# Side-chain changes in a minibinder against a bacterial ChrR-like cupin domain

Target, a bacterial ChrR-like cupin domain-containing protein: MTITEHPGYEWTSVAETPVREIFPGIRVRLLWSGENGAKAAVLEMDPETSWEGIDEHSPGPEEVFVVSGTFNDGFRDYPAGSFIHAPAGSSHVPQSTTGCTLFLFYPEG

Starting minibinder, 81 residues: SLSPEGAKREMEGLVEELKRALAEPGVDAAAAQREQYRKLAEVAAEVPDTPDMRAFTNKMDAKLSKAFKDHVWEMLAKRNQ

The site comprised a largely nonpolar strand surface (target V28, L30, A41 and Y106, with K39 alongside), the segment from P18 to P24, and a more polar stretch from W51 to S58. Binder helix 3 contacted all three regions, while helix 2 met target E52 and G53. All structures and binding outcomes were computational predictions, not experimental observations.

Each trial was compared with the parent sequence, the best design up to that point, and its changes were carried forward only if it ranked higher.

## 1. N80→Y

As long as N80→Y was included, the binder was predicted to underperform the parent sequence. N80, at the end of helix 3, had rested against target P18. The variant could not be placed reliably on the target, so a poor fit of the larger ring was only an inference.

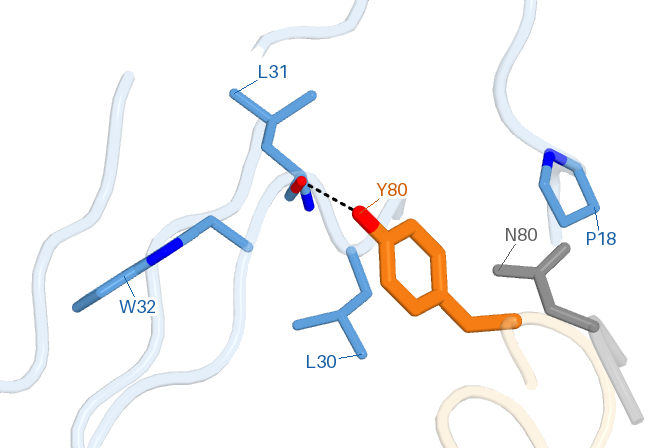
Binder N80→Y, with the old side chain in gray, the new one in orange, and target P18, L30, L31 and W32 in blue. Throughout, dashed lines are the polar contacts of just the one model drawn; some don't hold up in repeat predictions, and the text doesn't count them.

## 2. A30→I/A77→M

Predicted binding to the target under A30→I/A77→M was preserved. On helix 2, I30 only grazed the target, as alanine had. On helix 3, M77 exchanged a marginal contact with target L30 for packing against K39. Binder R34 gained contact with target P24 while binder R79 lost P18, leaving no clear net benefit.

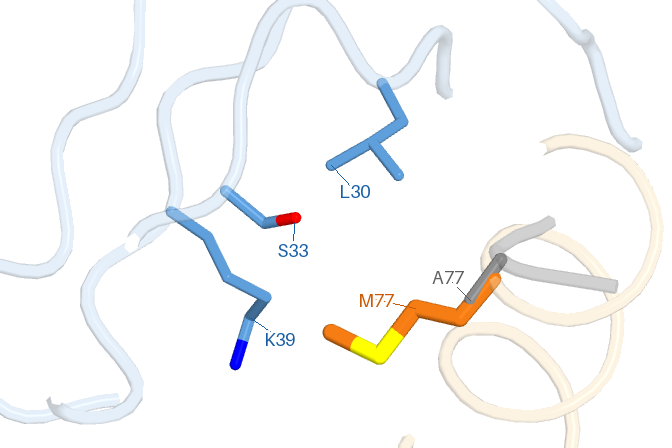
Binder A77→M near target L30, S33 and K39.

## 3. W73→V

With W73→V, modelled binding weakened. On helix 3, W73 had covered target V28, L30, K39, A41 and Y106. No dependable complex emerged for the variant, but valine was probably too short to span this broad strand surface.

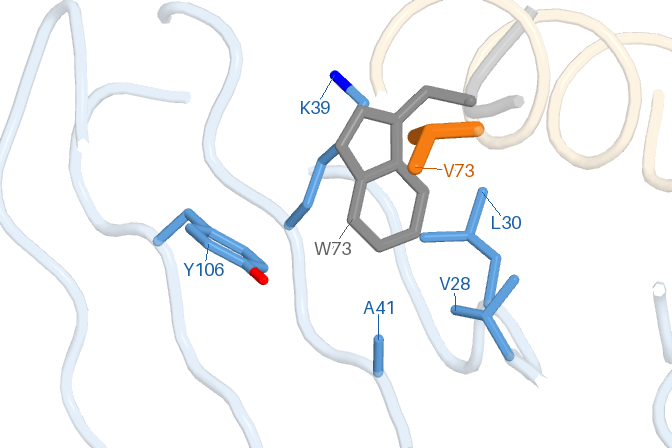
Binder W73→V with target V28, L30, K39, A41 and Y106.

## 4. D61→F

Applied to the parent sequence, D61→F was predicted to be binding-neutral. On helix 3, D61 had packed against target I54 and hydrogen-bonded to its backbone, whereas F61 made no lasting contact. New hydrogen bonds from binder Q33 and Y37 to the backbone of target E52 and I54, respectively, may have offset the loss.

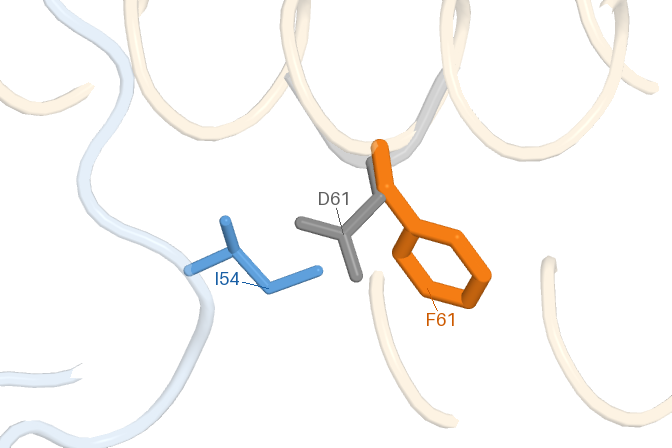
Binder D61→F beside target I54.

## 5. W73→Y

Swapped into the parent sequence, the W73→Y change greatly boosted predicted binding. Tyrosine kept the packing against target V28, L30, K39, A41 and Y106 and added a hydrogen bond to Y106. Binder K66 gained a hydrogen bond to the target S58 backbone and binder K69 reached I22, although binder A62 lost contact with E56.

A single aromatic ring may have suited this surface better than the bulkier indole, and the hydroxyl's contribution could not be separated from that of ring size. The change was carried forward.

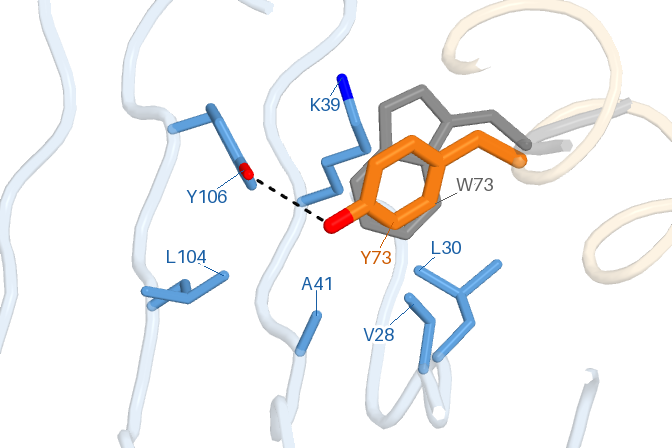
Binder W73→Y with target V28, L30, K39, A41, L104 and Y106.

## 6. A62→G/L76→S

As long as it carried A62→G/L76→S, the binder was expected to fall far short of the parent sequence. On helix 3, A62 had contacted target I54, and L76 had sat among target P18, V19, R20, V28 and L30. The variant had no trustworthy bound structure. Serine plausibly gave up nonpolar packing and glycine may have loosened the helix, but their effects were not separated.

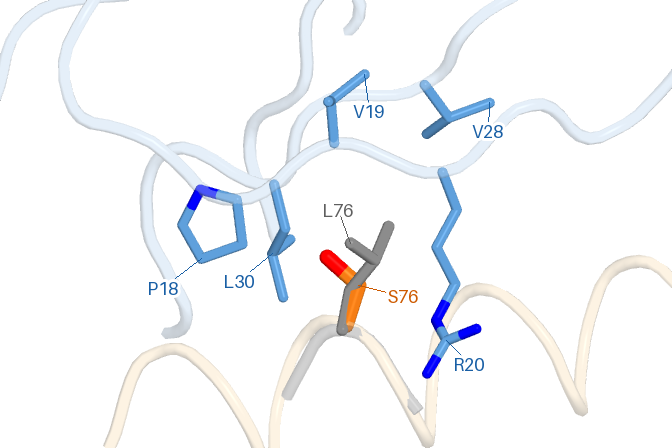
Binder L76→S, laid onto the parent's pose, with target P18, V19, R20, V28 and L30.

## 7. A77→L

Under A77→L, computed binding to the target was preserved. Leucine packed against target L30, which alanine had only brushed. As with methionine earlier, the added contact brought no evident advantage, suggesting that position 77 was peripheral. Alanine was retained.

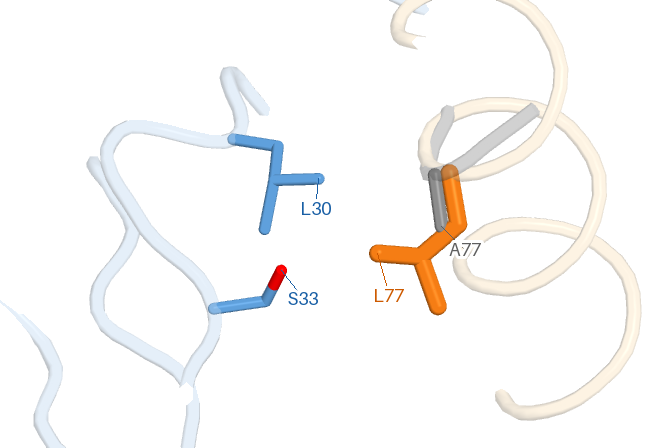
Binder A77→L near target L30 and S33.

## 8. A62→L/L76→V

With A62→L/L76→V, predicted binding weakened sharply. The binder's placement became uncertain, so the new contacts were unknown. Leucine may have crowded target I54 where A62 had fitted, or the shorter, β-branched valine may have underfilled the space L76 had occupied between target V19, V28 and L30.

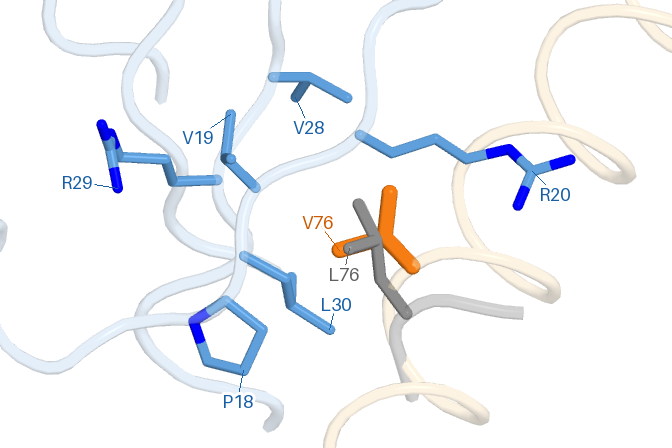
Binder L76→V with target P18, V19, R20, V28, R29 and L30.

## 9. A62→S/F68→V

Applied to the parent sequence, A62→S/F68→V strongly disfavored modelled binding. On helix 3, F68 had lain against target I22 and F23, and A62 against I54. No reliable pose was obtained. Valine may have lacked the reach of phenylalanine, but every variant that replaced A62 had fared badly, so either change could have been responsible.

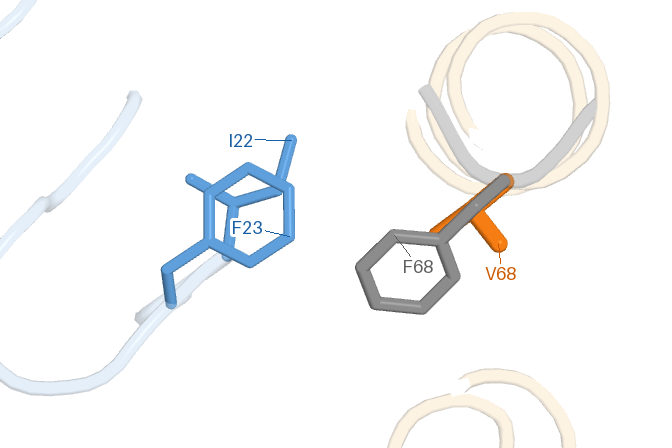
Binder F68→V, laid onto the parent's pose, with target I22 and F23.

## 10. L76→F

Swapped into the parent sequence, the L76→F change impaired predicted binding. Like leucine, phenylalanine contacted target P18, V19, R20, V28 and L30. However, binder Y73 no longer packed against target Y106, and binder R79 lost P18. The larger ring may have displaced the helix enough to disturb these neighbors.

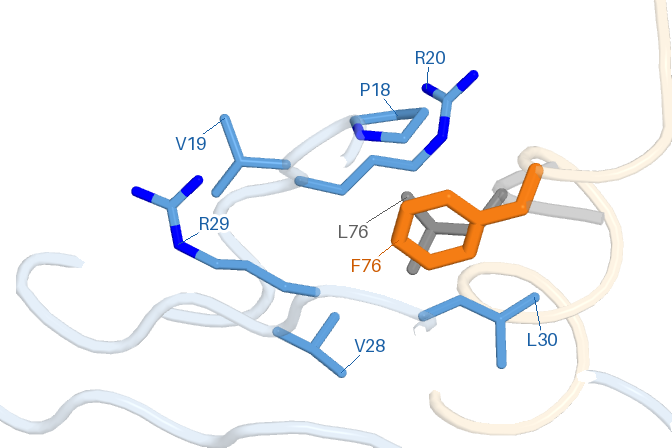
Binder L76→F with target P18, V19, R20, V28, R29 and L30.

## 11. A30→L/Y73→F

As long as A30→L/Y73→F was included, the binder was predicted to outbind the parent sequence. Binder L30 packed against the nonpolar target residues F23 and P24, where alanine had made no consistent contact. F73 kept the packing on the strand surface without the hydrogen bond to target Y106, so that bond appeared dispensable.

Binder R34 and K69 gained salt bridges to target E52 and E62, respectively, and binder A62 regained E56, while K69 left target I22. Neither change could be credited alone, and both were carried forward.

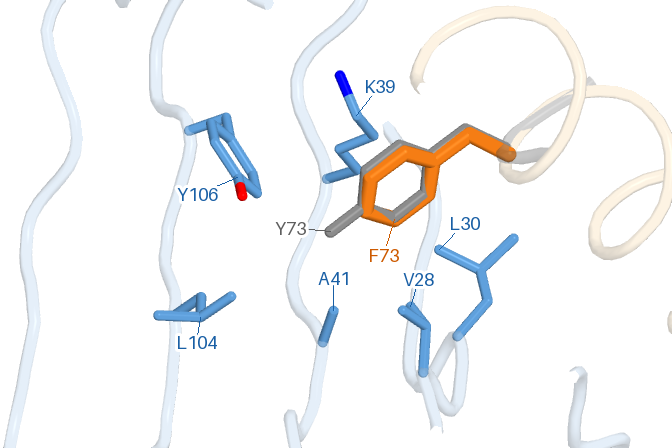
Binder Y73→F with target V28, L30, K39, A41, L104 and Y106.

## 12. F73→G

Computed binding to the target under F73→G was severely impaired. Glycine left no side chain to cover target V28, L30, K39, A41 and Y106, and no well-defined complex was found. Together with the valine result, this suggested a need for a ring here, although glycine may also have destabilized helix 3.

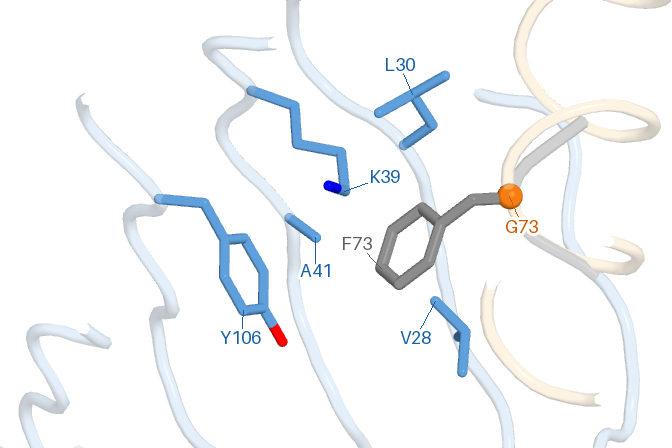
Binder F73→G, laid onto the parent's pose, with target V28, L30, K39, A41 and Y106.

## 13. N80→F

With N80→F, predicted binding weakened. Phenylalanine kept the contact with target P18 and added one with target L30, so the contacts did not explain the decline. Tyrosine had also ranked lower, suggesting that this helix end was poorly suited to an aromatic ring.

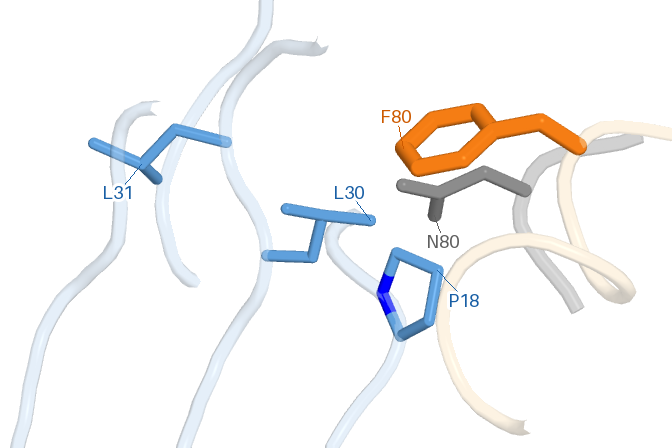
Binder N80→F near target P18, L30 and L31.

## 14. L30→W/V72→Y

Applied to the parent sequence, L30→W/V72→Y strongly disfavored predicted binding. Binder W30 retained target F23 and P24 and added packing and backbone hydrogen bonds with E21 and I22. On helix 3, Y72 contacted target R20 and I22, as valine had. The richer contacts did not account for the loss, though two bulky rings against the same target segment may have strained the fit.

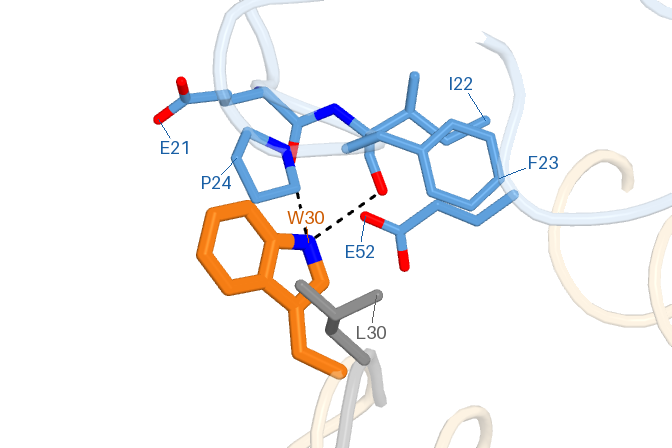
Binder L30→W with target E21, I22, F23, P24 and E52.

## 15. Y37→T/F68→R

Swapped into the parent sequence, Y37→T/F68→R did not appreciably alter modelled binding. T37 lost tyrosine's contact with target G53. R68 gave up target F23, but its long side chain still packed against I22 and hydrogen-bonded to that residue's backbone.

Binder Q33 gained contacts with target F23 and E52, and binder K69 with I22, while binder D61 and A62 lost packing against I54 and E56, respectively. Gains and losses apparently balanced, and neither change was kept.

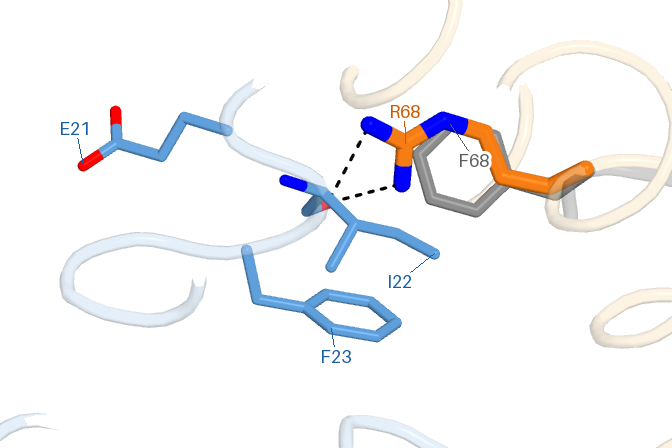
Binder F68→R beside target E21, I22 and F23.

## 16. Y37→R/S65→T

As long as it carried Y37→R/S65→T, the binder was expected to outbind the parent sequence. R37 packed against target E52 as well as G53, placing a positive charge near an acidic residue. On helix 3, T65 lost serine's hydrogen bond to target W51, kept the one to the I54 backbone, and added packing against G53 and I54, plausibly through its extra methyl group.

Binder Q33 gained a hydrogen bond to the target E52 backbone, while binder A62 and K69 lost packing against E56 and Y106, respectively. Both changes were carried forward, their separate contributions unresolved.

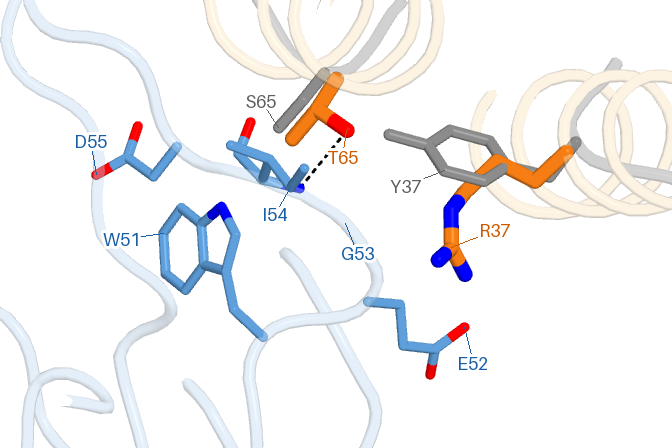
Binder Y37→R/S65→T with target W51, E52, G53, I54 and D55.

## 17. R79→D

Predicted binding to the target under R79→D was improved. Near the end of helix 3, R79 had only skimmed target P18, whereas aspartate packed against it and formed a salt bridge with target R20. Replacing a like charge with an opposite one was the likely benefit. Binder N80 also gained a hydrogen bond to the target L30 backbone, although binder V72 lost R20 and binder L76 lost P18. The change was carried forward.

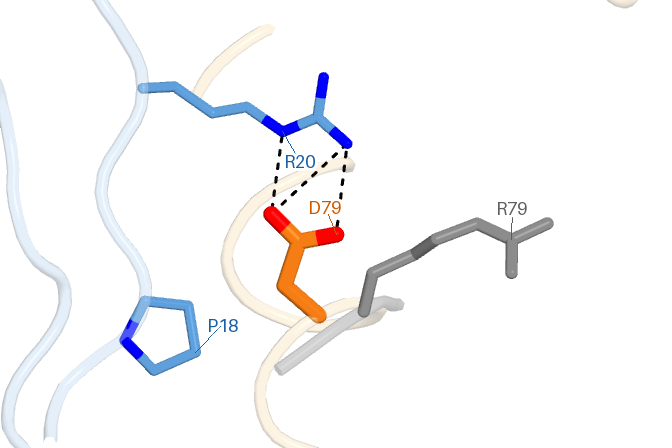
Binder R79→D beside target P18 and R20.

## 18. R37→K/K69→G

With R37→K/K69→G, computed binding weakened greatly. On helix 3, K69 had packed against target W51, formed salt bridges with D55 and E62, and hydrogen-bonded to Y106. Glycine made only a faint contact with target I22. K37 traded arginine's packing for a hydrogen bond to the target E52 backbone, and binder T65 lost its bond to I54. Removal of the K69 network was a plausible cause, but it was not tested alone.

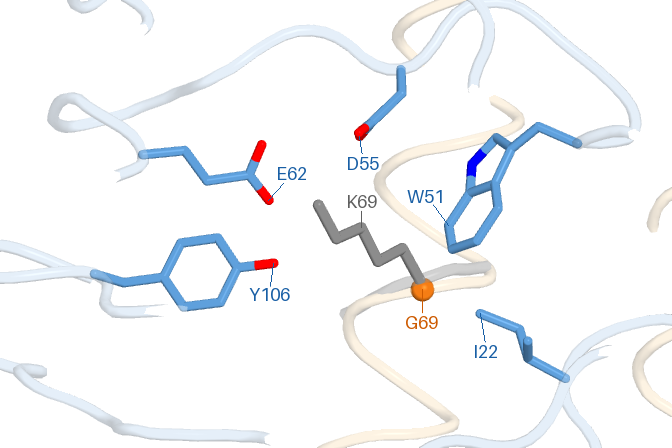
Binder K69→G with target I22, W51, D55, E62 and Y106.

## The best design and the target's preferences

The best design was that of trial 17, which differed from the start by A30→L/Y37→R/S65→T/W73→F/R79→D. It was predicted to bind far better than the starting minibinder, and its interface was modelled with confidence.

Final sequence: SLSPEGAKREMEGLVEELKRALAEPGVDALAAQREQRRKLAEVAAEVPDTPDMRAFTNKMDAKLTKAFKDHVFEMLAKDNQ

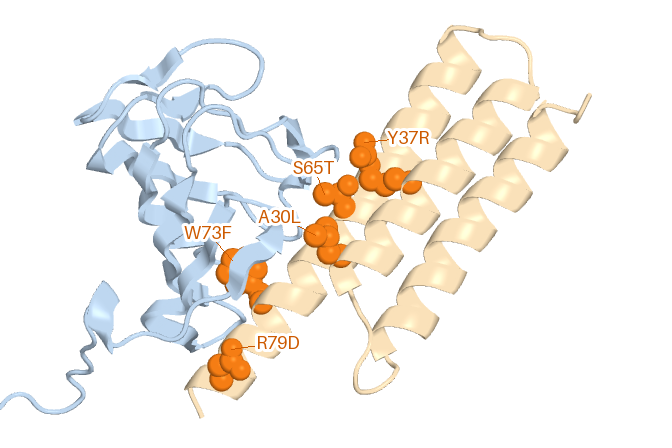
The whole final complex, with the target in pale blue, the binder in pale orange, and side chains that differ from the start as orange spheres.

The predictions favored a nonpolar core on binder helix 3, with a single aromatic ring at 73 over target V28, L30 and A41, and leucine at 76 beside V19 and V28. Binder position 68 appeared to need enough length to reach target I22. Around this core, they favored complementary charges: binder D79 with target R20, K69 with target D55 and E62, and R34 and R37 near target E52. Binder T65 against target G53 and I54, and binder L30 against target F23 and P24, completed the preferred pattern. The evidence for positions 30, 37, 65, 68 and 69 came only from paired changes, and R34 was never varied.

The predictions disfavored small residues at binder position 73, phenylalanine at 76 and aromatic rings at 80. They also disfavored pairs that replaced A62 while shortening 68 or 76, put large rings at both 30 and 72, or removed K69 alongside R37→K. Extra contacts alone, as at position 77, were not enough to improve predicted binding.